Interviewer: How does an antibody grip a site where greasy side chains sit among charged groups and exposed backbone? The target is an FHA domain-containing protein from Thiomonas: MSKILIFLPDAVSHAIALRQPRLHIGRHRHNTIALPDPHVSGVHAVLQQTDGDWWIEDLGSTNGTWLNGKRINASILLPQDTLRIGGCTLRLLPSARENPDKPSRKTNDQFHEALTVPADFGPTDLMRSI

The starting Fv is: VH: QVQLQQSDAELVKPGASVKISCKASGYTFNDFFIHWVKQKPEQGLEWIGYIRMSDGKTKYNEKFKGKATLTADKSSSTAYMQLNSLTSEDSAVYFCKMTPEQYWGQGTTLTVSS VL: DIVMTQSQKFMSTSLGNRVSVTCKASQNIFQYVAWFQQKPGQSPKTLIYSGSERQSGVPDRFTGSGSGTDFTLTINNVQSEDLAEYFCQQSVSTPHTFGGGTKLEIK

The two are predicted to dock like this:
Amino acid sequence: MSKILIFLPDAVSHAIALRQPRLHIGRHRHNTIALPDPHVSGVHAVLQQTDGDWWIEDLGSTNGTWLNGKRINASILLPQDTLRIGGCTLRLLPSARENPDKPSRKTNDQFHEALTVPADFGPTDLMRSI
Amino acid sequence: QVQLQQSDAELVKPGASVKISCKASGYTFNDFFIHWVKQKPEQGLEWIGYIRMSDGKTKYNEKFKGKATLTADKSSSTAYMQLNSLTSEDSAVYFCKMTPEQYWGQGTTLTVSS
Amino acid sequence: DIVMTQSQKFMSTSLGNRVSVTCKASQNIFQYVAWFQQKPGQSPKTLIYSGSERQSGVPDRFTGSGSGTDFTLTINNVQSEDLAEYFCQQSVSTPHTFGGGTKLEIK
Repeated sequence: MSKILIFLPDAVSHAIALRQPRLHIGRHRHNTIALPDPHVSGVHAVLQQTDGDWWIEDLGSTNGTWLNGKRINASILLPQDTLRIGGCTLRLLPSARENPDKPSRKTNDQFHEALTVPADFGPTDLMRSI
Repeated sequence: QVQLQQSDAELVKPGASVKISCKASGYTFNDFFIHWVKQKPEQGLEWIGYIRMSDGKTKYNEKFKGKATLTADKSSSTAYMQLNSLTSEDSAVYFCKMTPEQYWGQGTTLTVSS
Repeated sequence: DIVMTQSQKFMSTSLGNRVSVTCKASQNIFQYVAWFQQKPGQSPKTLIYSGSERQSGVPDRFTGSGSGTDFTLTINNVQSEDLAEYFCQQSVSTPHTFGGGTKLEIK
């Protein structure tokens, strides 16, 4: 079963199993994935499984949803990606049977390039490298 | 199978320093945290701090700042905790714990004896 | 600091019964509670993390529930090997803090 790793700004990583095909992410306690961070909107984003792929979609958040340092509206989420919501970092941890070989990225990055967020609002601490 | 192997028990004099190791093996994910936890006999657990193995970032319980220093050697997947200026209050069992996968070391008993 | 309170220091039960160990946080910790089992002379063993996630190899008779400030570890069909001390821990805010523990006896 796939999990989402959550790196809170003041704490260590946590893991939540992706037990349902649609998970809400946000600051409110009623979200499936609750992020205790004031820079996170109450209902911030949704993680949704579609055709065997996990997709992340921003739900009109105040501070945006960031994938590999780039602001997105919606995108496929891959195990190598770094997802940032407020001060929290999220990463997909696939099940042991899921091949980490890179699937071809079908993203809305090309679609959203004209809407690139100014660099001064981008993450100052990009998690591109490992 | 993931294992956290801690260094052997230590018997030391007051005022000395000690360095306890915690070696992780069998874990393939390259970004994990090692936490250190103190337990005195018949008492609860106290969190000392953590080190993130990928970049060496640390966080400490304020109670243990100046007492404990956390370091890591990424090439050997080994975390270290140095305890300074030992007193009898430092006599305890010290555990390391990994996250996000929740594995515990076997514990290292420290006895500080005059 | 977030105080984690386990109000019951000792609990007694019989084999096969259901037991609930409670833990209260001094402030909202969302779902970010973990539960550990510790037997004398042993290291702790993680049972539950992130509120209700069961660690690999833990029997499904152990369940975690609650969110916010009130959390429960439920042990169904108590077995003799469940004789241990049980601790909760929060990891939302540093310092990460533990409850004082609950010792389970089987009579």

Designer: It has to cover the hydrophobic parts without stranding the polar ones. All structures and binding effects here are computed, not measured. Binder residues carry HC or LC, for heavy or light chain, and the rest belong to the target. Numbering runs sequentially along each chain.

Interviewer: Each step edits the reference, the best design so far. Are HC Asn30 to Leu, HC Arg52 to Phe and HC Glu101 to Asp together enhancing, neutral or detrimental?

Designer: Strongly detrimental, by prediction. In the reference, HC Arg52 rests against Phe7, HC Glu101 grazes Lys3 and Leu93, and HC Asn30 has no lasting contact. The variant has no reliable placement, so the cause is unclear.

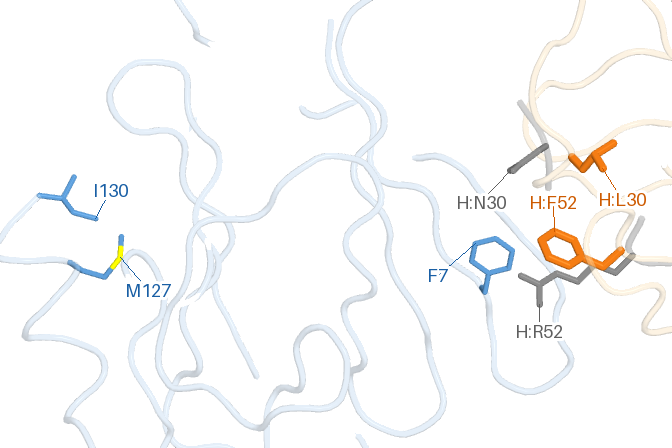
HC Arg52 to Phe and HC Asn30 to Leu near Phe7, Met127 and Ile130, with old side chains gray, new ones orange and target residues blue. In every panel, a dashed line is a polar contact in that particular model; the text counts only contacts that most of the models share.

Interviewer: Are HC Phe29 to Leu, HC Tyr50 to Val and LC Tyr32 to Leu harmful or helpful?

Designer: Very harmful, the prediction suggests. Three rings go: HC Phe29 from Leu5 and Leu93, HC Tyr50 from Val12, and LC Tyr32 from His14 and Pro36, along with its hydrogen bond to the Ala34 backbone. Smaller replacements may leave gaps, but the binding mode becomes uncertain and no single edit can be blamed.

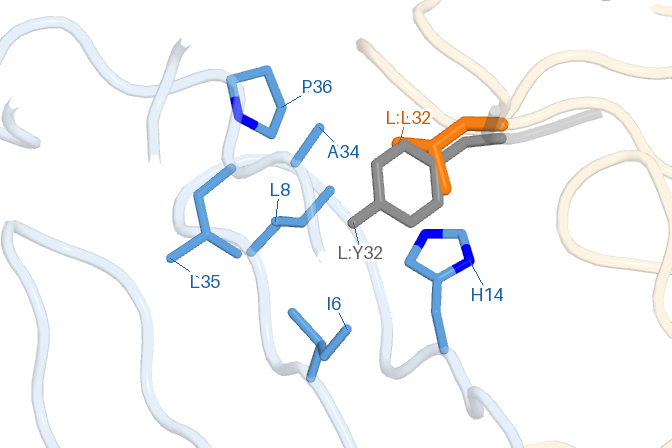
LC Tyr32 to Leu, overlaid on the earlier pose near His14, Ala34 and Pro36.

Interviewer: After HC Phe33 to Ile, how well does it bind?

Designer: Probably less well, as modelled. This CDR-H1 ring spans Phe7, Val12 and Ser13. Isoleucine gives no dependable pose, perhaps because a branched chain cannot replace that flat face.

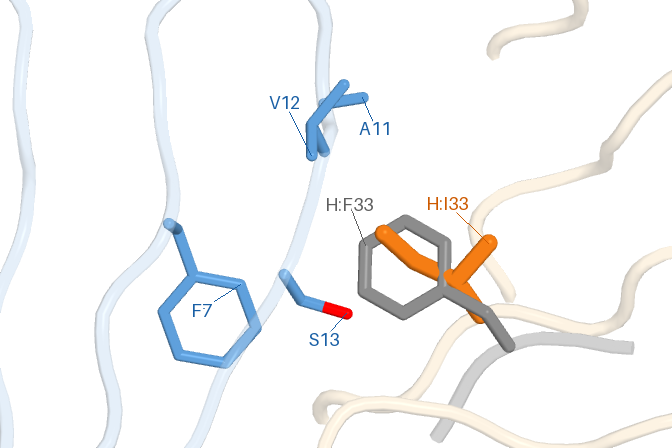
HC Phe33 to Ile beside Phe7, Val12 and Ser13.

Interviewer: Does it bind better with HC Pro100 to Ile?

Designer: No, it is predicted to bind worse. The CDR-H3 proline lies against Leu5 and Ser13, while the variant's placement is unresolved. Proline restricts the backbone, which may hold this loop in shape.

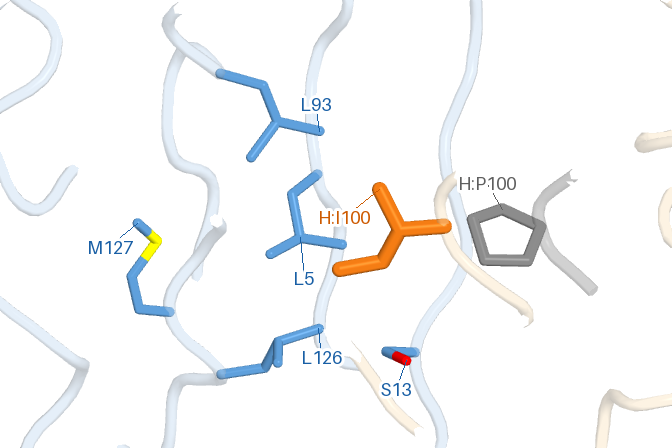
HC Pro100 to Ile near Leu5, Ser13 and Leu93.

Interviewer: Would HC His35 to Ile outcompete the reference?

Designer: Yes, the prediction is that it would, so it becomes the reference. Both CDR-H1 side chains touch Val12, but a hydrocarbon plausibly suits valine better than a polar ring does. LC Tyr32 also picks up Leu8.

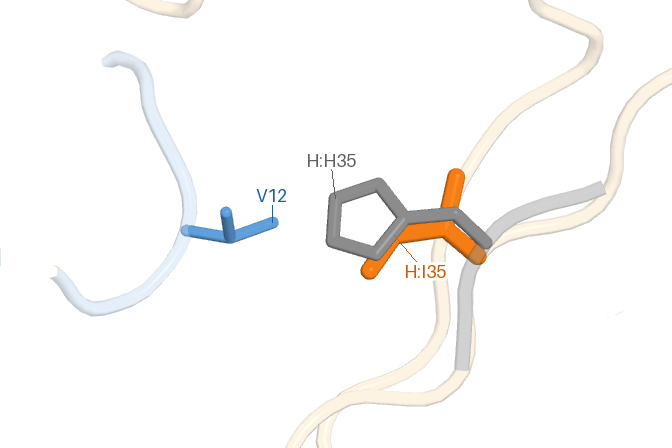
HC His35 to Ile beside Val12.

Interviewer: Rate LC His96 to Ser as positive, negative or null for affinity.

Designer: Most likely positive, as computed, and it stays. This CDR-L3 histidine touches Ala11 and Val12, whereas serine makes no persistent contact. Yet HC Pro100 gains His14 and LC Val92 gains Pro36, so removing bulk may let the target settle in.

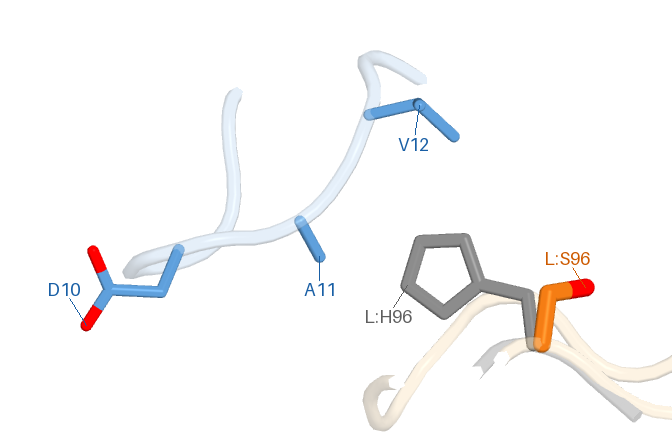
LC His96 to Ser near Asp10, Ala11 and Val12.

Interviewer: How would you classify HC Asn30 to Thr?

Designer: Neutral in the prediction, so the reference stands. Neither side chain at this CDR-H1 position engages the target consistently.

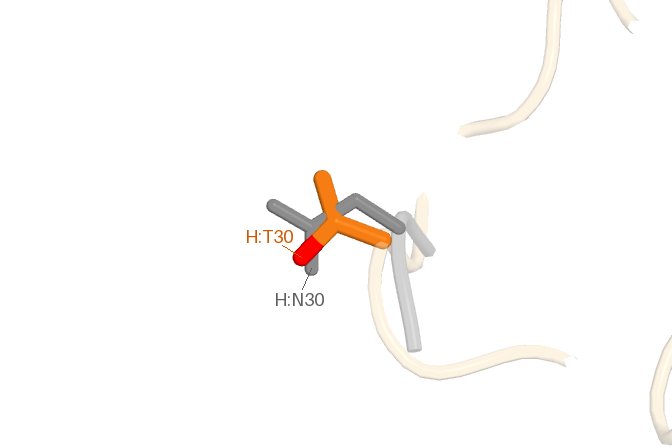
HC Asn30 to Thr, with no target residue close enough to draw.

Interviewer: Does LC Ser91 to Glu help or harm?

Designer: It apparently helps predicted binding, and is kept. This CDR-L3 residue retains its backbone hydrogen bond to His14 and now reaches Val12, so length may matter more than charge. Asp10 also trades a salt bridge with HC Lys57 for one with HC Lys59, and loses touch with HC Tyr50.

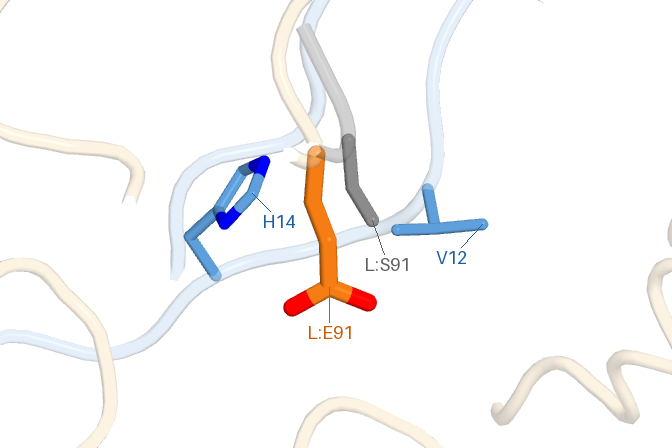
LC Ser91 to Glu beside Val12 and His14.

Interviewer: How well does it bind after LC Glu53 to Leu?

Designer: Far less well, the prediction indicates. The CDR-L2 glutamate lies along Ile16 and Ala17, hydrogen-bonds to the Ala17 backbone and forms a salt bridge with Arg19. Leucine touches Ala15 and Ala17 but can make neither polar bond, the likely cost. HC Phe29 also loses Leu93.

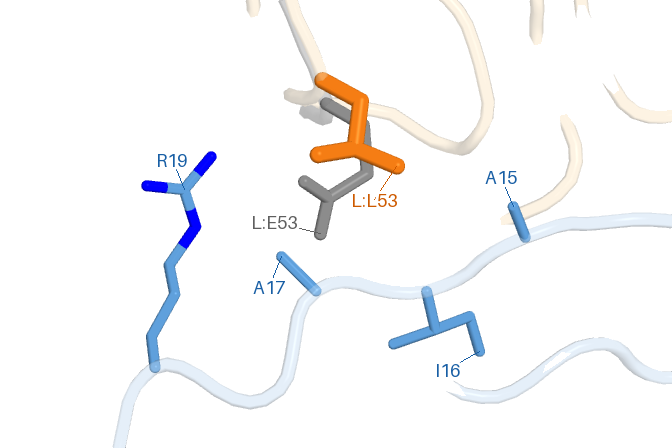
LC Glu53 to Leu near Ala15, Ile16, Ala17 and Arg19.

Interviewer: Does it bind better with HC Thr99 to Ala, LC Phe30 to Gly and LC Tyr32 to Phe?

Designer: Yes, better as modelled, and all three carry forward. HC Ala99 keeps threonine's contact with Val12, while LC Gly30 only brushes Ala34 and Pro36, where the ring used to rest. LC Phe32 gives up the hydrogen bond to Ala34 but nestles among Ile6, Leu8, His14, Ile16, Leu35 and Pro36, a mostly greasy pocket that may prefer a ring without a hydroxyl.

Elsewhere, LC Thr94 gains a hydrogen bond to the Asp10 backbone, and HC Asp31 and HC Arg52 leave Phe7. The credit belongs to the group.

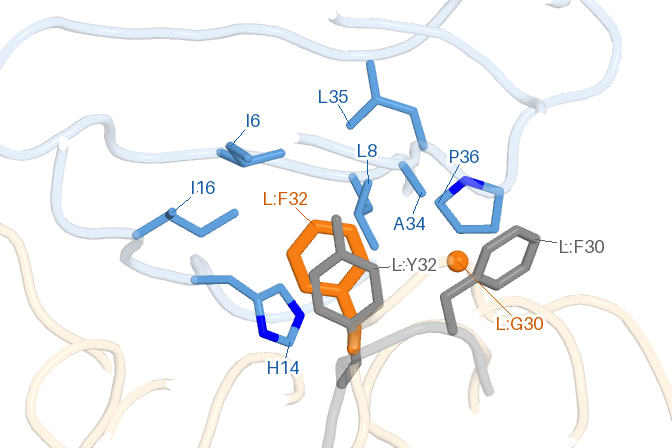
LC Tyr32 to Phe and LC Phe30 to Gly near Ile6, Leu8, His14, Ile16, Leu35 and Pro36.

Interviewer: Would HC Phe33 to Leu outcompete this reference?

Designer: No, it is expected to lose heavily. Leucine keeps Val12 but drops Phe7 and Ser13, and LC Thr94 loses its bond to Asp10. As with isoleucine, hydrophobicity seems insufficient without the ring's breadth.

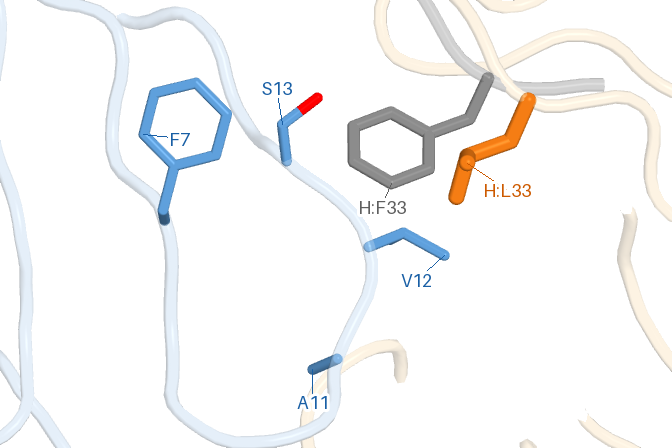
HC Phe33 to Leu beside Phe7, Val12 and Ser13.

Interviewer: What rating does HC Tyr50 to Asp get?

Designer: Strongly negative for predicted affinity. The CDR-H2 tyrosine covers Ala11 and Val12. With aspartate the pose shifts, a salt bridge forms with Arg29, and the LC Thr94 bond goes. The new charge pair apparently cannot repay the lost packing.

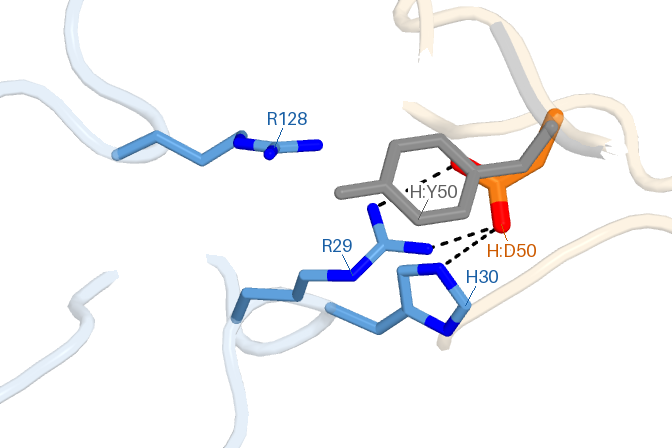
HC Tyr50 to Asp near Arg29, His30 and Arg128, with the old binder overlaid on the new pose.

Interviewer: Is HC Pro100 to Thr enhancing, neutral or detrimental?

Designer: Severely detrimental, as computed. Threonine swaps proline's packing against Leu5, Ser13 and His14 for hydrogen bonds to the Ser13 backbone and side chain, and the LC Thr94 bond disappears. Since isoleucine also fares worse, proline's compact rigidity is probably what counts.

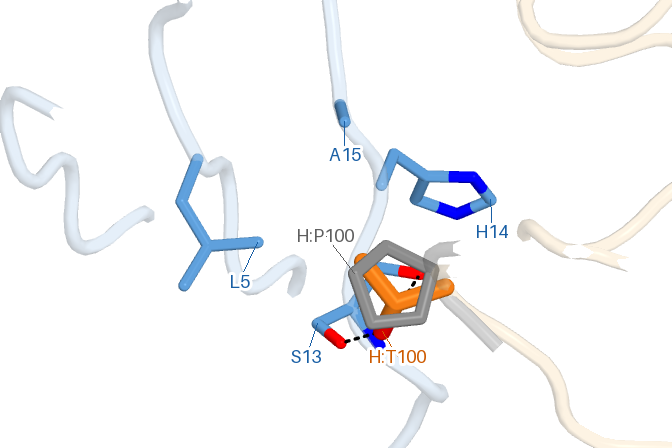
HC Pro100 to Thr near Leu5, Ser13 and His14.

Interviewer: Are HC Phe33 to Asn, HC Tyr50 to Lys and LC Ile29 to Thr harmful or helpful?

Designer: Very harmful to predicted binding. HC Asn33 retains only Val12. HC Lys50 replaces ring packing with a hydrogen bond to the Ala11 backbone and a salt bridge to Asp120. LC Thr29 skims Pro36, as isoleucine does, and LC Glu53 loses Ala17. The lost rings are plausible culprits, though this step isolates neither.

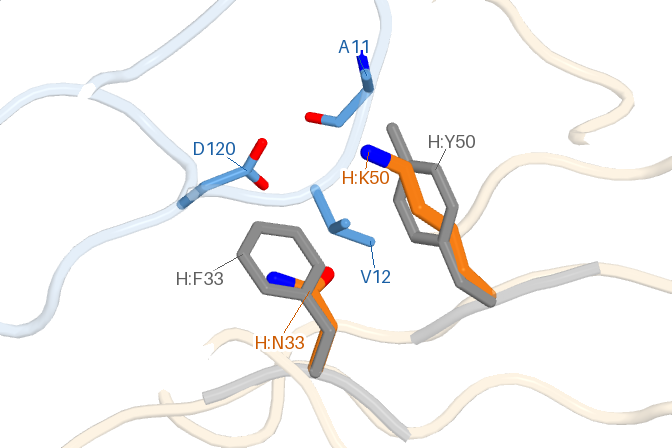
HC Tyr50 to Lys and HC Phe33 to Asn near Ala11, Val12 and Asp120, with the old binder overlaid on the new pose.

Interviewer: Which design comes out best?

Designer: The one carrying HC Ile35, HC Ala99, LC Gly30, LC Phe32, LC Glu91 and LC Ser96. It is predicted to bind far better than the start, with a confidently modelled interface: VH: QVQLQQSDAELVKPGASVKISCKASGYTFNDFFIIWVKQKPEQGLEWIGYIRMSDGKTKYNEKFKGKATLTADKSSSTAYMQLNSLTSEDSAVYFCKMAPEQYWGQGTTLTVSS VL: DIVMTQSQKFMSTSLGNRVSVTCKASQNIGQFVAWFQQKPGQSPKTLIYSGSERQSGVPDRFTGSGSGTDFTLTINNVQSEDLAEYFCQQEVSTPSTFGGGTKLEIK

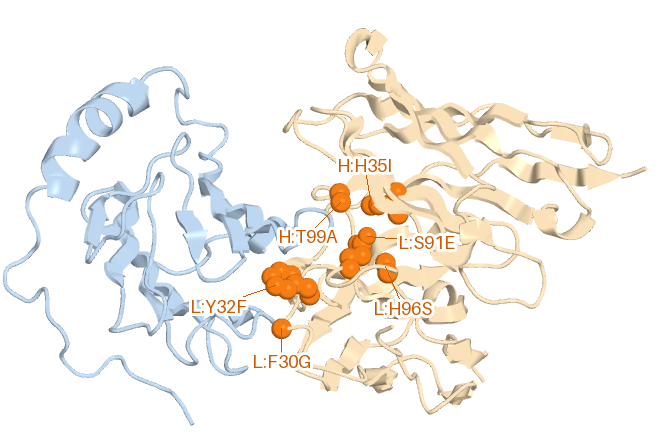
The final complex, with the target pale blue, the binder pale orange and side chains that differ from the start as orange spheres.

Interviewer: What does this target want from a binder?

Designer: The predictions favor a close fit around Val12: aromatic rings at HC 33 and HC 50, a hydrophobic isoleucine at HC 35, a longer side chain at LC 91 and a small one at LC 96. They favor proline at HC 100 and glutamate at LC 53, facing Ala17 and Arg19. Phenylalanine at LC 32 fills the pocket by Leu8 and Leu35, though its support comes only in company with small residues at LC 30 and HC 99.

They argue against shrinking the rings around Val12, making LC 53 greasy, or trading snug packing for a new hydrogen bond or salt bridge.